# Side-chain swaps in a nanobody against a Sphingomonadaceae lipoprotein

An aspartate, set in a strand among leucines and an isoleucine, was the most distinctive residue of the site on this Sphingomonadaceae lipoprotein, placing a negative charge beside a nonpolar surface. The binder was a nanobody (VHH). All structures and binding outcomes here were predictions from modeled interfaces, not measurements.

Target sequence: MRRLMILALMLVSCSPGGRFDATEWKNADFTGRARANMLPDFLQRHRLKGMARAEVVNFLGEPTATDKWDGADMVYVLGNDGTYFPIDNEWLLIDLDQHNRVVSFKQVKD

Starting nanobody: QVQLVESGGGLVQAGGSLRLSCAVSGRTSRIYAVGWFRQAPGKEREFVAGIRWSDGTTYVADSAKGRFTISRDNAKNSVYLQMDSLKPEDTALYYCAALKSPFNDDVEDPDGYAYWGQGTQVTVSS

Here is the predicted structure of the unmutated complex.
């Protein structure tokens, strides 16, 4: 049906947490969940695996300064973990290969 | 970062043995596992054996079980692949590779390995 174009438009707007925006990501308040909510759209629209470190920084800004995840090359705090009493955080962990490109990544809760 | 240098390859008759060495240097505190992979001409790179860095747990591909043994010398930061009962189908370029932690734990998947050596040739004649 020709009216399925309206449905397709609505499905684009249903991305969890809204569309990724680099400025909103970089300015996010980590007591909330802004980064966690827009990360699925980022991953859907961009191929993080294989991305050069510089490109990751262009999209996501400088990594979070922390010793919490000593085994990861780049770490981004995503906000609270979404529980009723959110004393823990959610994180994006990134490993780079010998060519400084993303070889793997994982979203974790501490 | 991490460098891996393979050695010990060569020409051997079927039924013979070889021991490959992988010297691991650099920031070894970030290694989750070291694996051996091999690639014969015209074939895909395949997992042979791996060893988890923290506790020495070993993984051996079905094609190598009972014939190949992987081990680690913690003092030398070296990983060894002892290959016994070699067959012509074991002929390949053998690579040592390092898998970083904390979250990439699929030891058999070459796509997750961040560091690779240049390879050492193993040739098994009939």

Numbering ran sequentially along each chain, not by an antibody scheme, and every swap was in the binder. That aspartate, target D95, initially lay against binder K100 and F103, both in CDR3. Binder R30 (CDR1) and K100 formed salt bridges with target D73, while binder A114, Y115 and framework W116 met target Q98. Each mutant was built from the best design so far and compared with it.

## R30H, K100E and Y115T

Relative to the starting design, R30H, K100E and Y115T weakened the predicted interaction. The swaps removed both full positive charges facing target D73, put an acid there, and took away the ring resting on target Q98. Charge repulsion was plausible, but the mutant could not be placed reliably, leaving its contacts unknown.

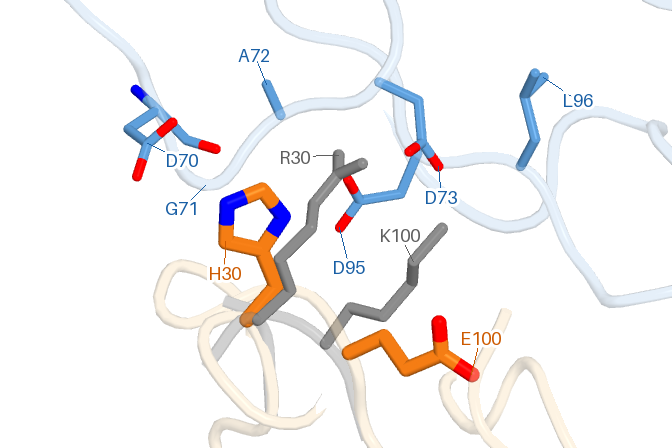
R30H and K100E on the earlier pose near target D73 and D95, with old side chains gray, new ones orange and target residues blue. Dashes in these pictures mark polar contacts in a single prediction; the text follows the consensus of the predictions, so the two can differ.

## S101T, Y113L and A114V

The S101T, Y113L and A114V mutant was predicted to bind worse and was dropped. In CDR3, S101 and Y113 had only grazed the target, whereas A114 lay against target D97 and shared a backbone hydrogen bond with target Q98. A branched valine may have crowded that close approach, though no dependable pose showed it.

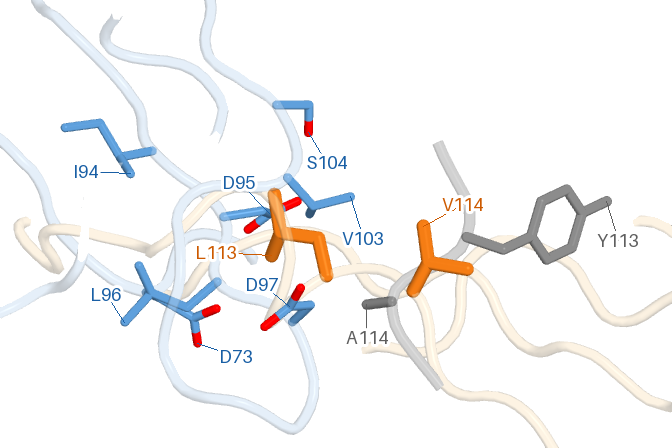
A114V and Y113L on the earlier pose near target D97 and V103.

## P102Y, Y113W and A114V

Introduced together, P102Y, Y113W and A114V were a setback for predicted binding. Binder P102 had no steady contact and Y113 only brushed target V103. The larger rings yielded no trustworthy pose, and their effect could not be separated from that of the valine.

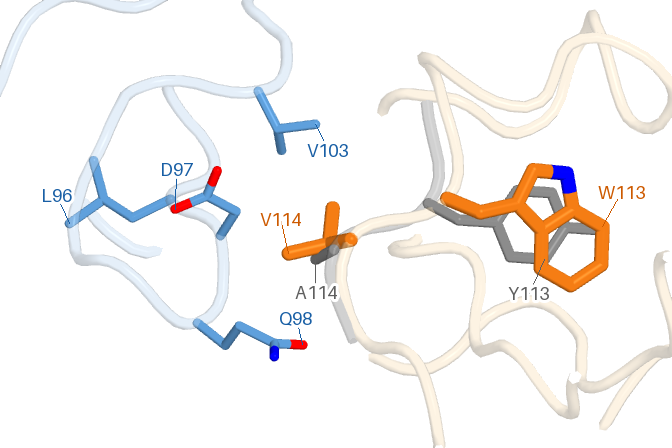
A114V and Y113W on the earlier pose near target D97, Q98 and V103.

## R30G, D111P and A114F

For R30G, D111P and A114F, the computed call was worse. Glycine could not keep the salt bridge to target D73, proline constrained CDR3 near target K49, and phenylalanine added bulk beside target D97. With the pose uncertain, any of these could have been responsible.

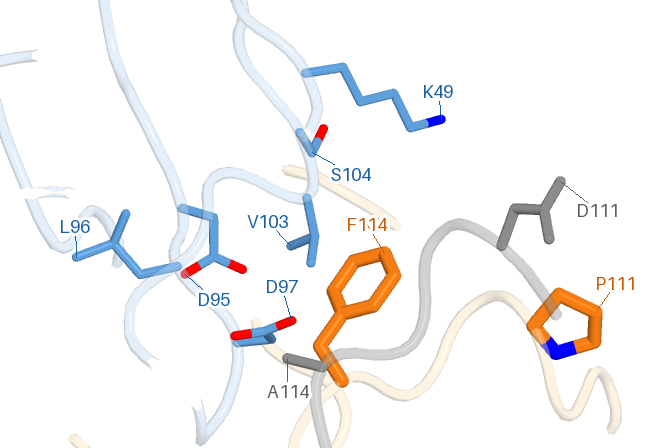
A114F and D111P near target K49, D97 and V103.

## F103I, Y113S and A114V

Compared with the starting design, F103I, Y113S and A114V gave a weaker predicted interaction. Binder F103 had covered target L93, I94, D95, S104, F105 and K106. Isoleucine kept the nonpolar character in a different shape, but an unresolved pose and the accompanying swaps left its fit unknown.

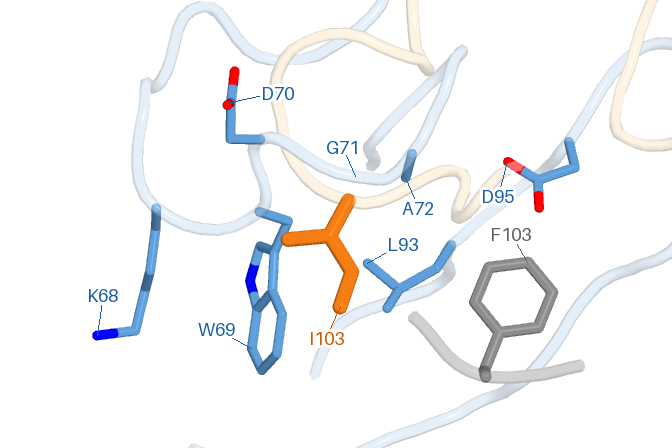
F103I on the earlier pose near target L93 and D95.

## K100M, P102L and Y115H

The K100M, P102L and Y115H mutant was set aside with poorer predicted binding. Binder K100 had paired with target D73, rested on target D95 and hydrogen-bonded to the backbone of target L96. Methionine offered similar length without the charged amine, a possible cause, although the model settled on no clear pose.

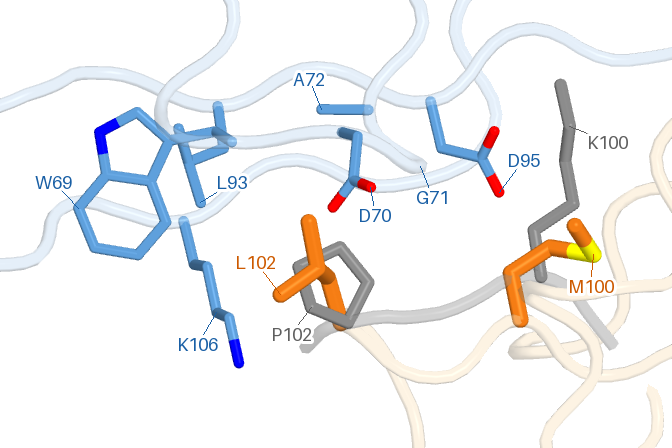
P102L and K100M near target G71, L93 and D95.

## S101P

Introduced alone, S101P set predicted binding back. The serine had only skimmed target G71 and D95, so its contacts did not explain the loss. A second proline beside binder P102 may have restricted the loop unfavorably, but no reliable pose emerged.

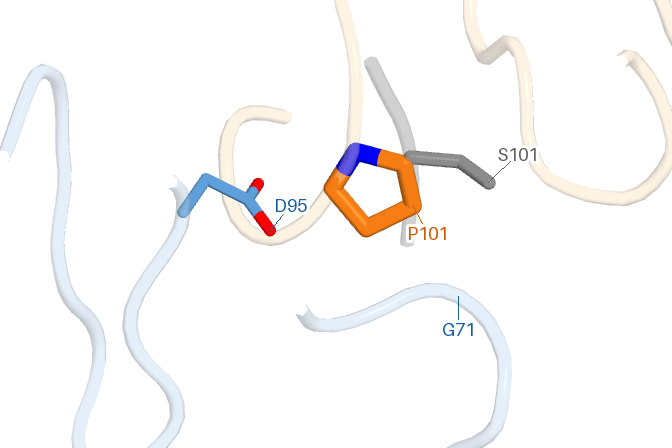
S101P near target G71 and D95.

## K100A, D111P and Y115F

The predicted verdict on K100A, D111P and Y115F was worse. Phenylalanine retained a ring for target Q98, but alanine could neither reach target D73 nor neutralize it. Lost charge pairing or a stiffened loop could have accounted for the result, and the new contacts were undetermined.

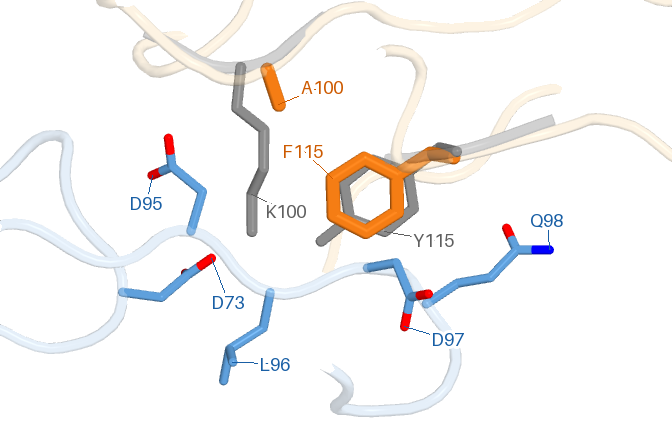
K100A and Y115F near target D73, D95 and Q98.

## S101T, P102H and N104G

Relative to the starting design, S101T, P102H and N104G weakened the modeled interaction. Glycine removed the side chain of binder N104, which had hydrogen-bonded to target S104. Gaining a glycine while losing a proline may also have loosened CDR3, which could not be positioned with confidence.

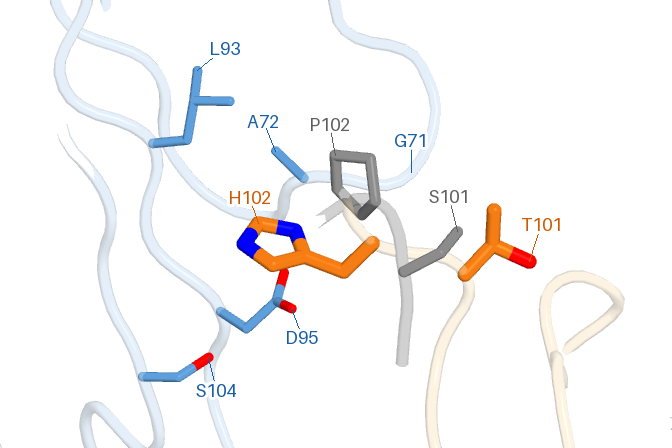
P102H and S101T near target G71, D95 and S104.

## F103L

The F103L mutant was predicted to bind better and became the best design so far. Leucine kept the contacts with target L93, I94, D95 and S104 but gave up target F105 and K106. Elsewhere, binder D111 gained a backbone hydrogen bond to target K49. The patch apparently did not need an aromatic ring, and the smaller side chain may have let the loop settle differently.

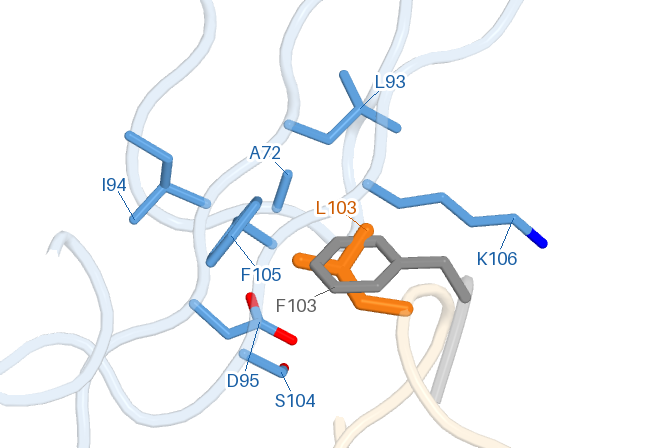
F103L near target L93, I94, D95 and S104.

## S101P, P102L and L103A

Introduced into the F103L design, S101P, P102L and L103A improved predicted binding and were carried forward. Binder position 102, which had rested on target G71, now laid its leucine over target L93, I94, D95 and S104, while A103 only brushed target S104. Binder N104 gained a hydrogen bond to target K106, and D111 lost its bond to target K49.

In effect, the leucine covering the patch had moved one position along the loop. S101P had been unfavorable alone and P102L had appeared in a poorer mutant, suggesting that these swaps depended on their neighbors.

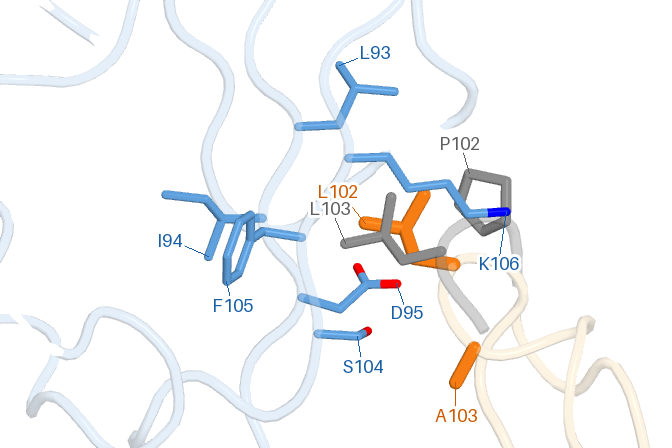
P102L and L103A near target L93, I94, D95 and S104, with the old binder laid onto the new pose.

## Y113F

For Y113F, the computed call was no real difference, and the tyrosine stayed. Either ring made only glancing contact with target V103, so the hydroxyl appeared to contribute little.

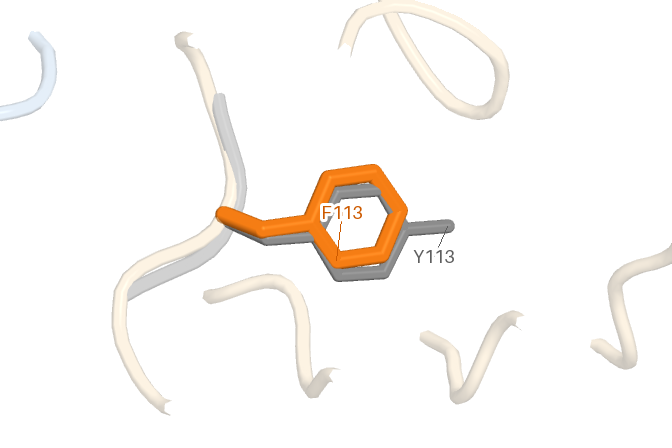
Y113F, with no target residue close enough to be drawn.

## L102P, A103L and V107I

Relative to the best design so far, L102P, A103L and V107I made the predicted interaction far weaker. The swaps removed the leucine covering target L93 and I94 and restored the earlier pair at 102 and 103, now following P101. Binder V107 had no steady contact. No credible pose was found, and, as with S101P alone, adjacent prolines may have been at fault.

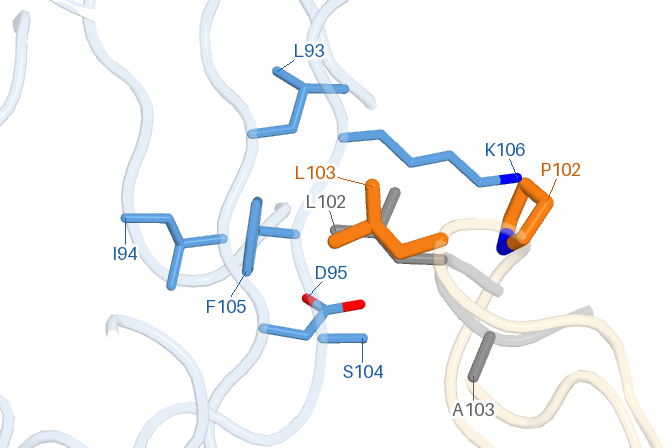
L102P and A103L on the earlier pose near target L93, I94 and S104.

## S54K, N104R and G112N

The S54K, N104R and G112N mutant was kept, with better predicted binding. Binder G112 had merely grazed target V103, whereas N112 hydrogen-bonded to target K49, and D111 regained its backbone bond to that lysine. Binder R104 lost the asparagine's bond to target K106, but binder D105 formed a salt bridge there. Neither R104 nor K54 (CDR2) held a steady contact. Better pairing with the target lysines was a likely explanation, though no swap was isolated.

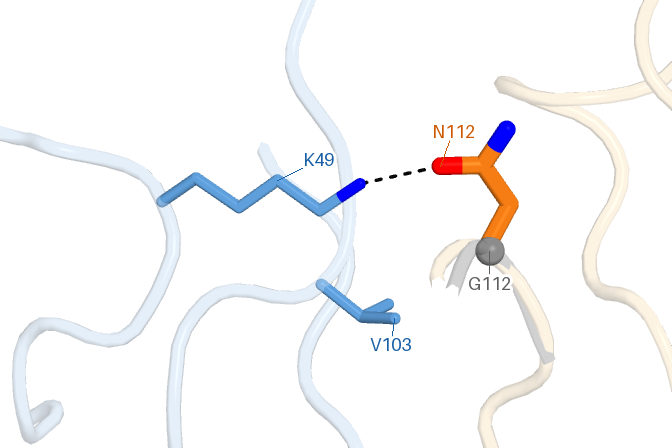
G112N near target K49 and V103.

## A103L, D105S and A114S

Introduced into this new design, A103L, D105S and A114S were a large setback for predicted binding. Serine at 105 removed the charge paired with target K106, and serine at 114 added a hydroxyl beside target D97. Leucine at 103, helpful earlier, may now have competed with L102 for the same patch. The pose was too uncertain to distinguish these possibilities.

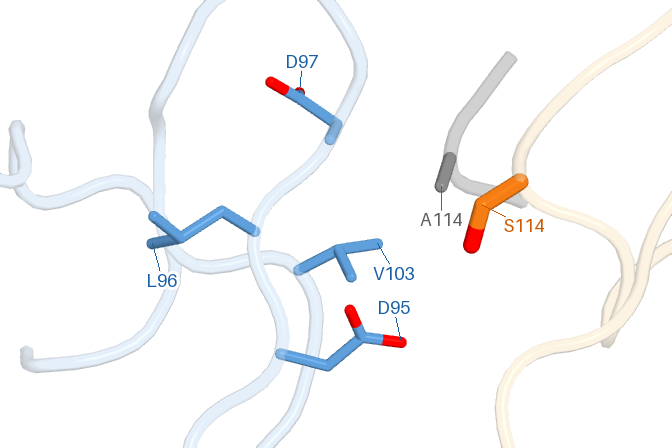
A114S near target L96, D97 and V103.

## P101K, D111L and A114P

The computed call on P101K, D111L and A114P was far worse. Binder P101 had only light contacts but may have shaped the loop, while D111 and A114 had made backbone hydrogen bonds to target K49 and Q98, respectively. Proline lacks an amide hydrogen and could have disrupted the latter bond, but no secure pose confirmed this.

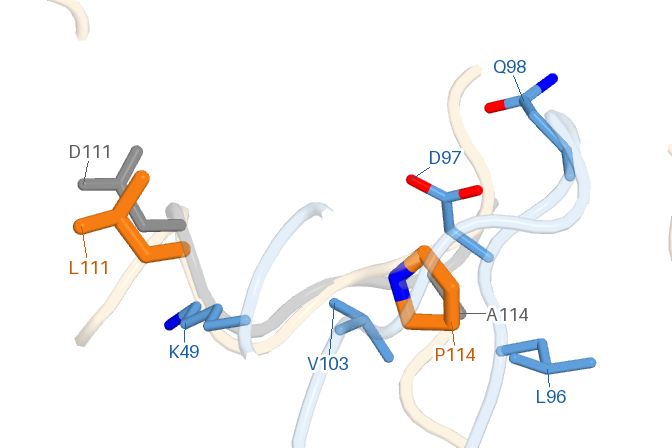
A114P and D111L on the earlier pose near target K49, D97 and Q98.

## R30F

Relative to the best design so far, R30F weakened the predicted interaction and was not kept. The arginine had by now lain against target G71 and A72, hydrogen-bonded to the G71 backbone and formed salt bridges with target D73 and D95. Phenylalanine only rested on target D70 and G71.

Binder K100 gained a salt bridge to target D95 and traded its bond with the target L96 backbone for one with target G71, while binder L102 reached target F105. These adjustments did not compensate, suggesting that the acidic pocket favored a positive, hydrogen-bonding side chain at 30.

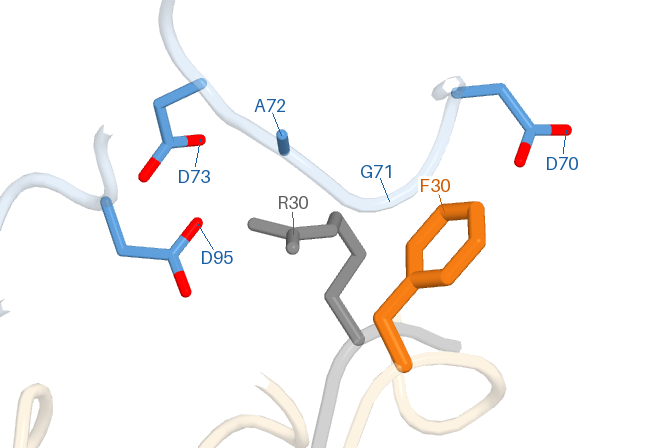
R30F near target D70, G71, D73 and D95.

## R30T, K100L and Y115T

The R30T, K100L and Y115T mutant was predicted to bind far worse and was discarded. It lacked both positive charges serving target D73 and D95, as well as the ring against target Q98. It had no dependable pose, but the result was consistent with the cost of replacing R30 alone.

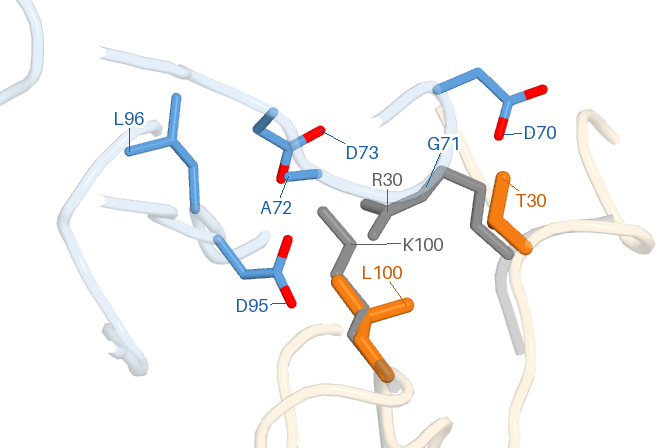
K100L and R30T near target D73, D95 and L96.

## K100Y, L102S and A103N

Introduced together, K100Y, L102S and A103N set predicted binding far back. Tyrosine could not form the salt bridge to target D73. Binder L102 had covered the nonpolar patch and made a backbone hydrogen bond to target D95, and polar residues at 102 and 103 probably covered that surface poorly. The new contacts could not be established.

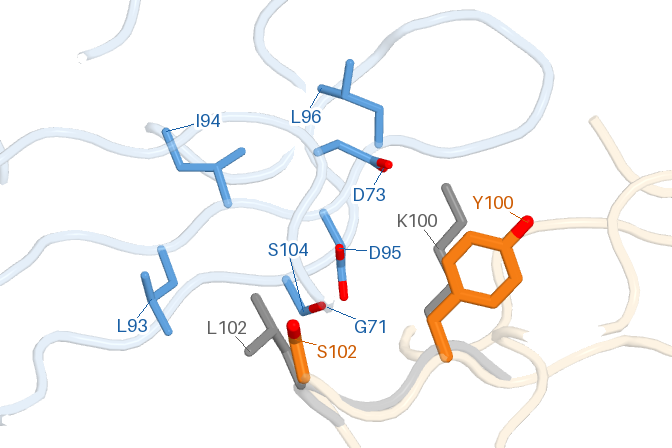
L102S and K100Y on the earlier pose near target D73, L93, I94 and D95.

## The final design and what the target favored

The best design overall carried S54K, S101P, P102L, F103A, N104R and G112N. It was predicted to bind far better than the start, with a confidently modeled interface.

Final nanobody: QVQLVESGGGLVQAGGSLRLSCAVSGRTSRIYAVGWFRQAPGKEREFVAGIRWKDGTTYVADSAKGRFTISRDNAKNSVYLQMDSLKPEDTALYYCAALKPLARDDVEDPDNYAYWGQGTQVTVSS

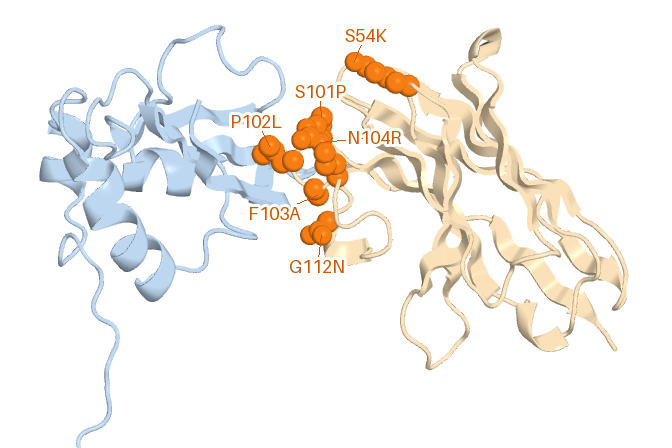
The final complex, with the target pale blue, the binder pale orange and side chains differing from the start as orange spheres.

The predictions favored positive side chains at binder 30 and 100, facing target D73 and D95. They also favored a leucine over target L93, I94, D95 and S104, best supplied from binder 102 between a proline and a small alanine. Target K106 paired with an acid at binder 105, and target K49 with an asparagine at 112 and the backbone of 111. At target D97 and Q98, the favored arrangement was alanine at binder 114, tyrosine at 115 and backbone hydrogen bonds from 114 and 116.

The predictions argued against removing either positive charge, enlarging A114, placing prolines at both 101 and 102, or making the patch-covering residue polar. Of these, only the loss of R30 and the adjacent prolines were tested by single swaps, so the others remained inferences from combined changes.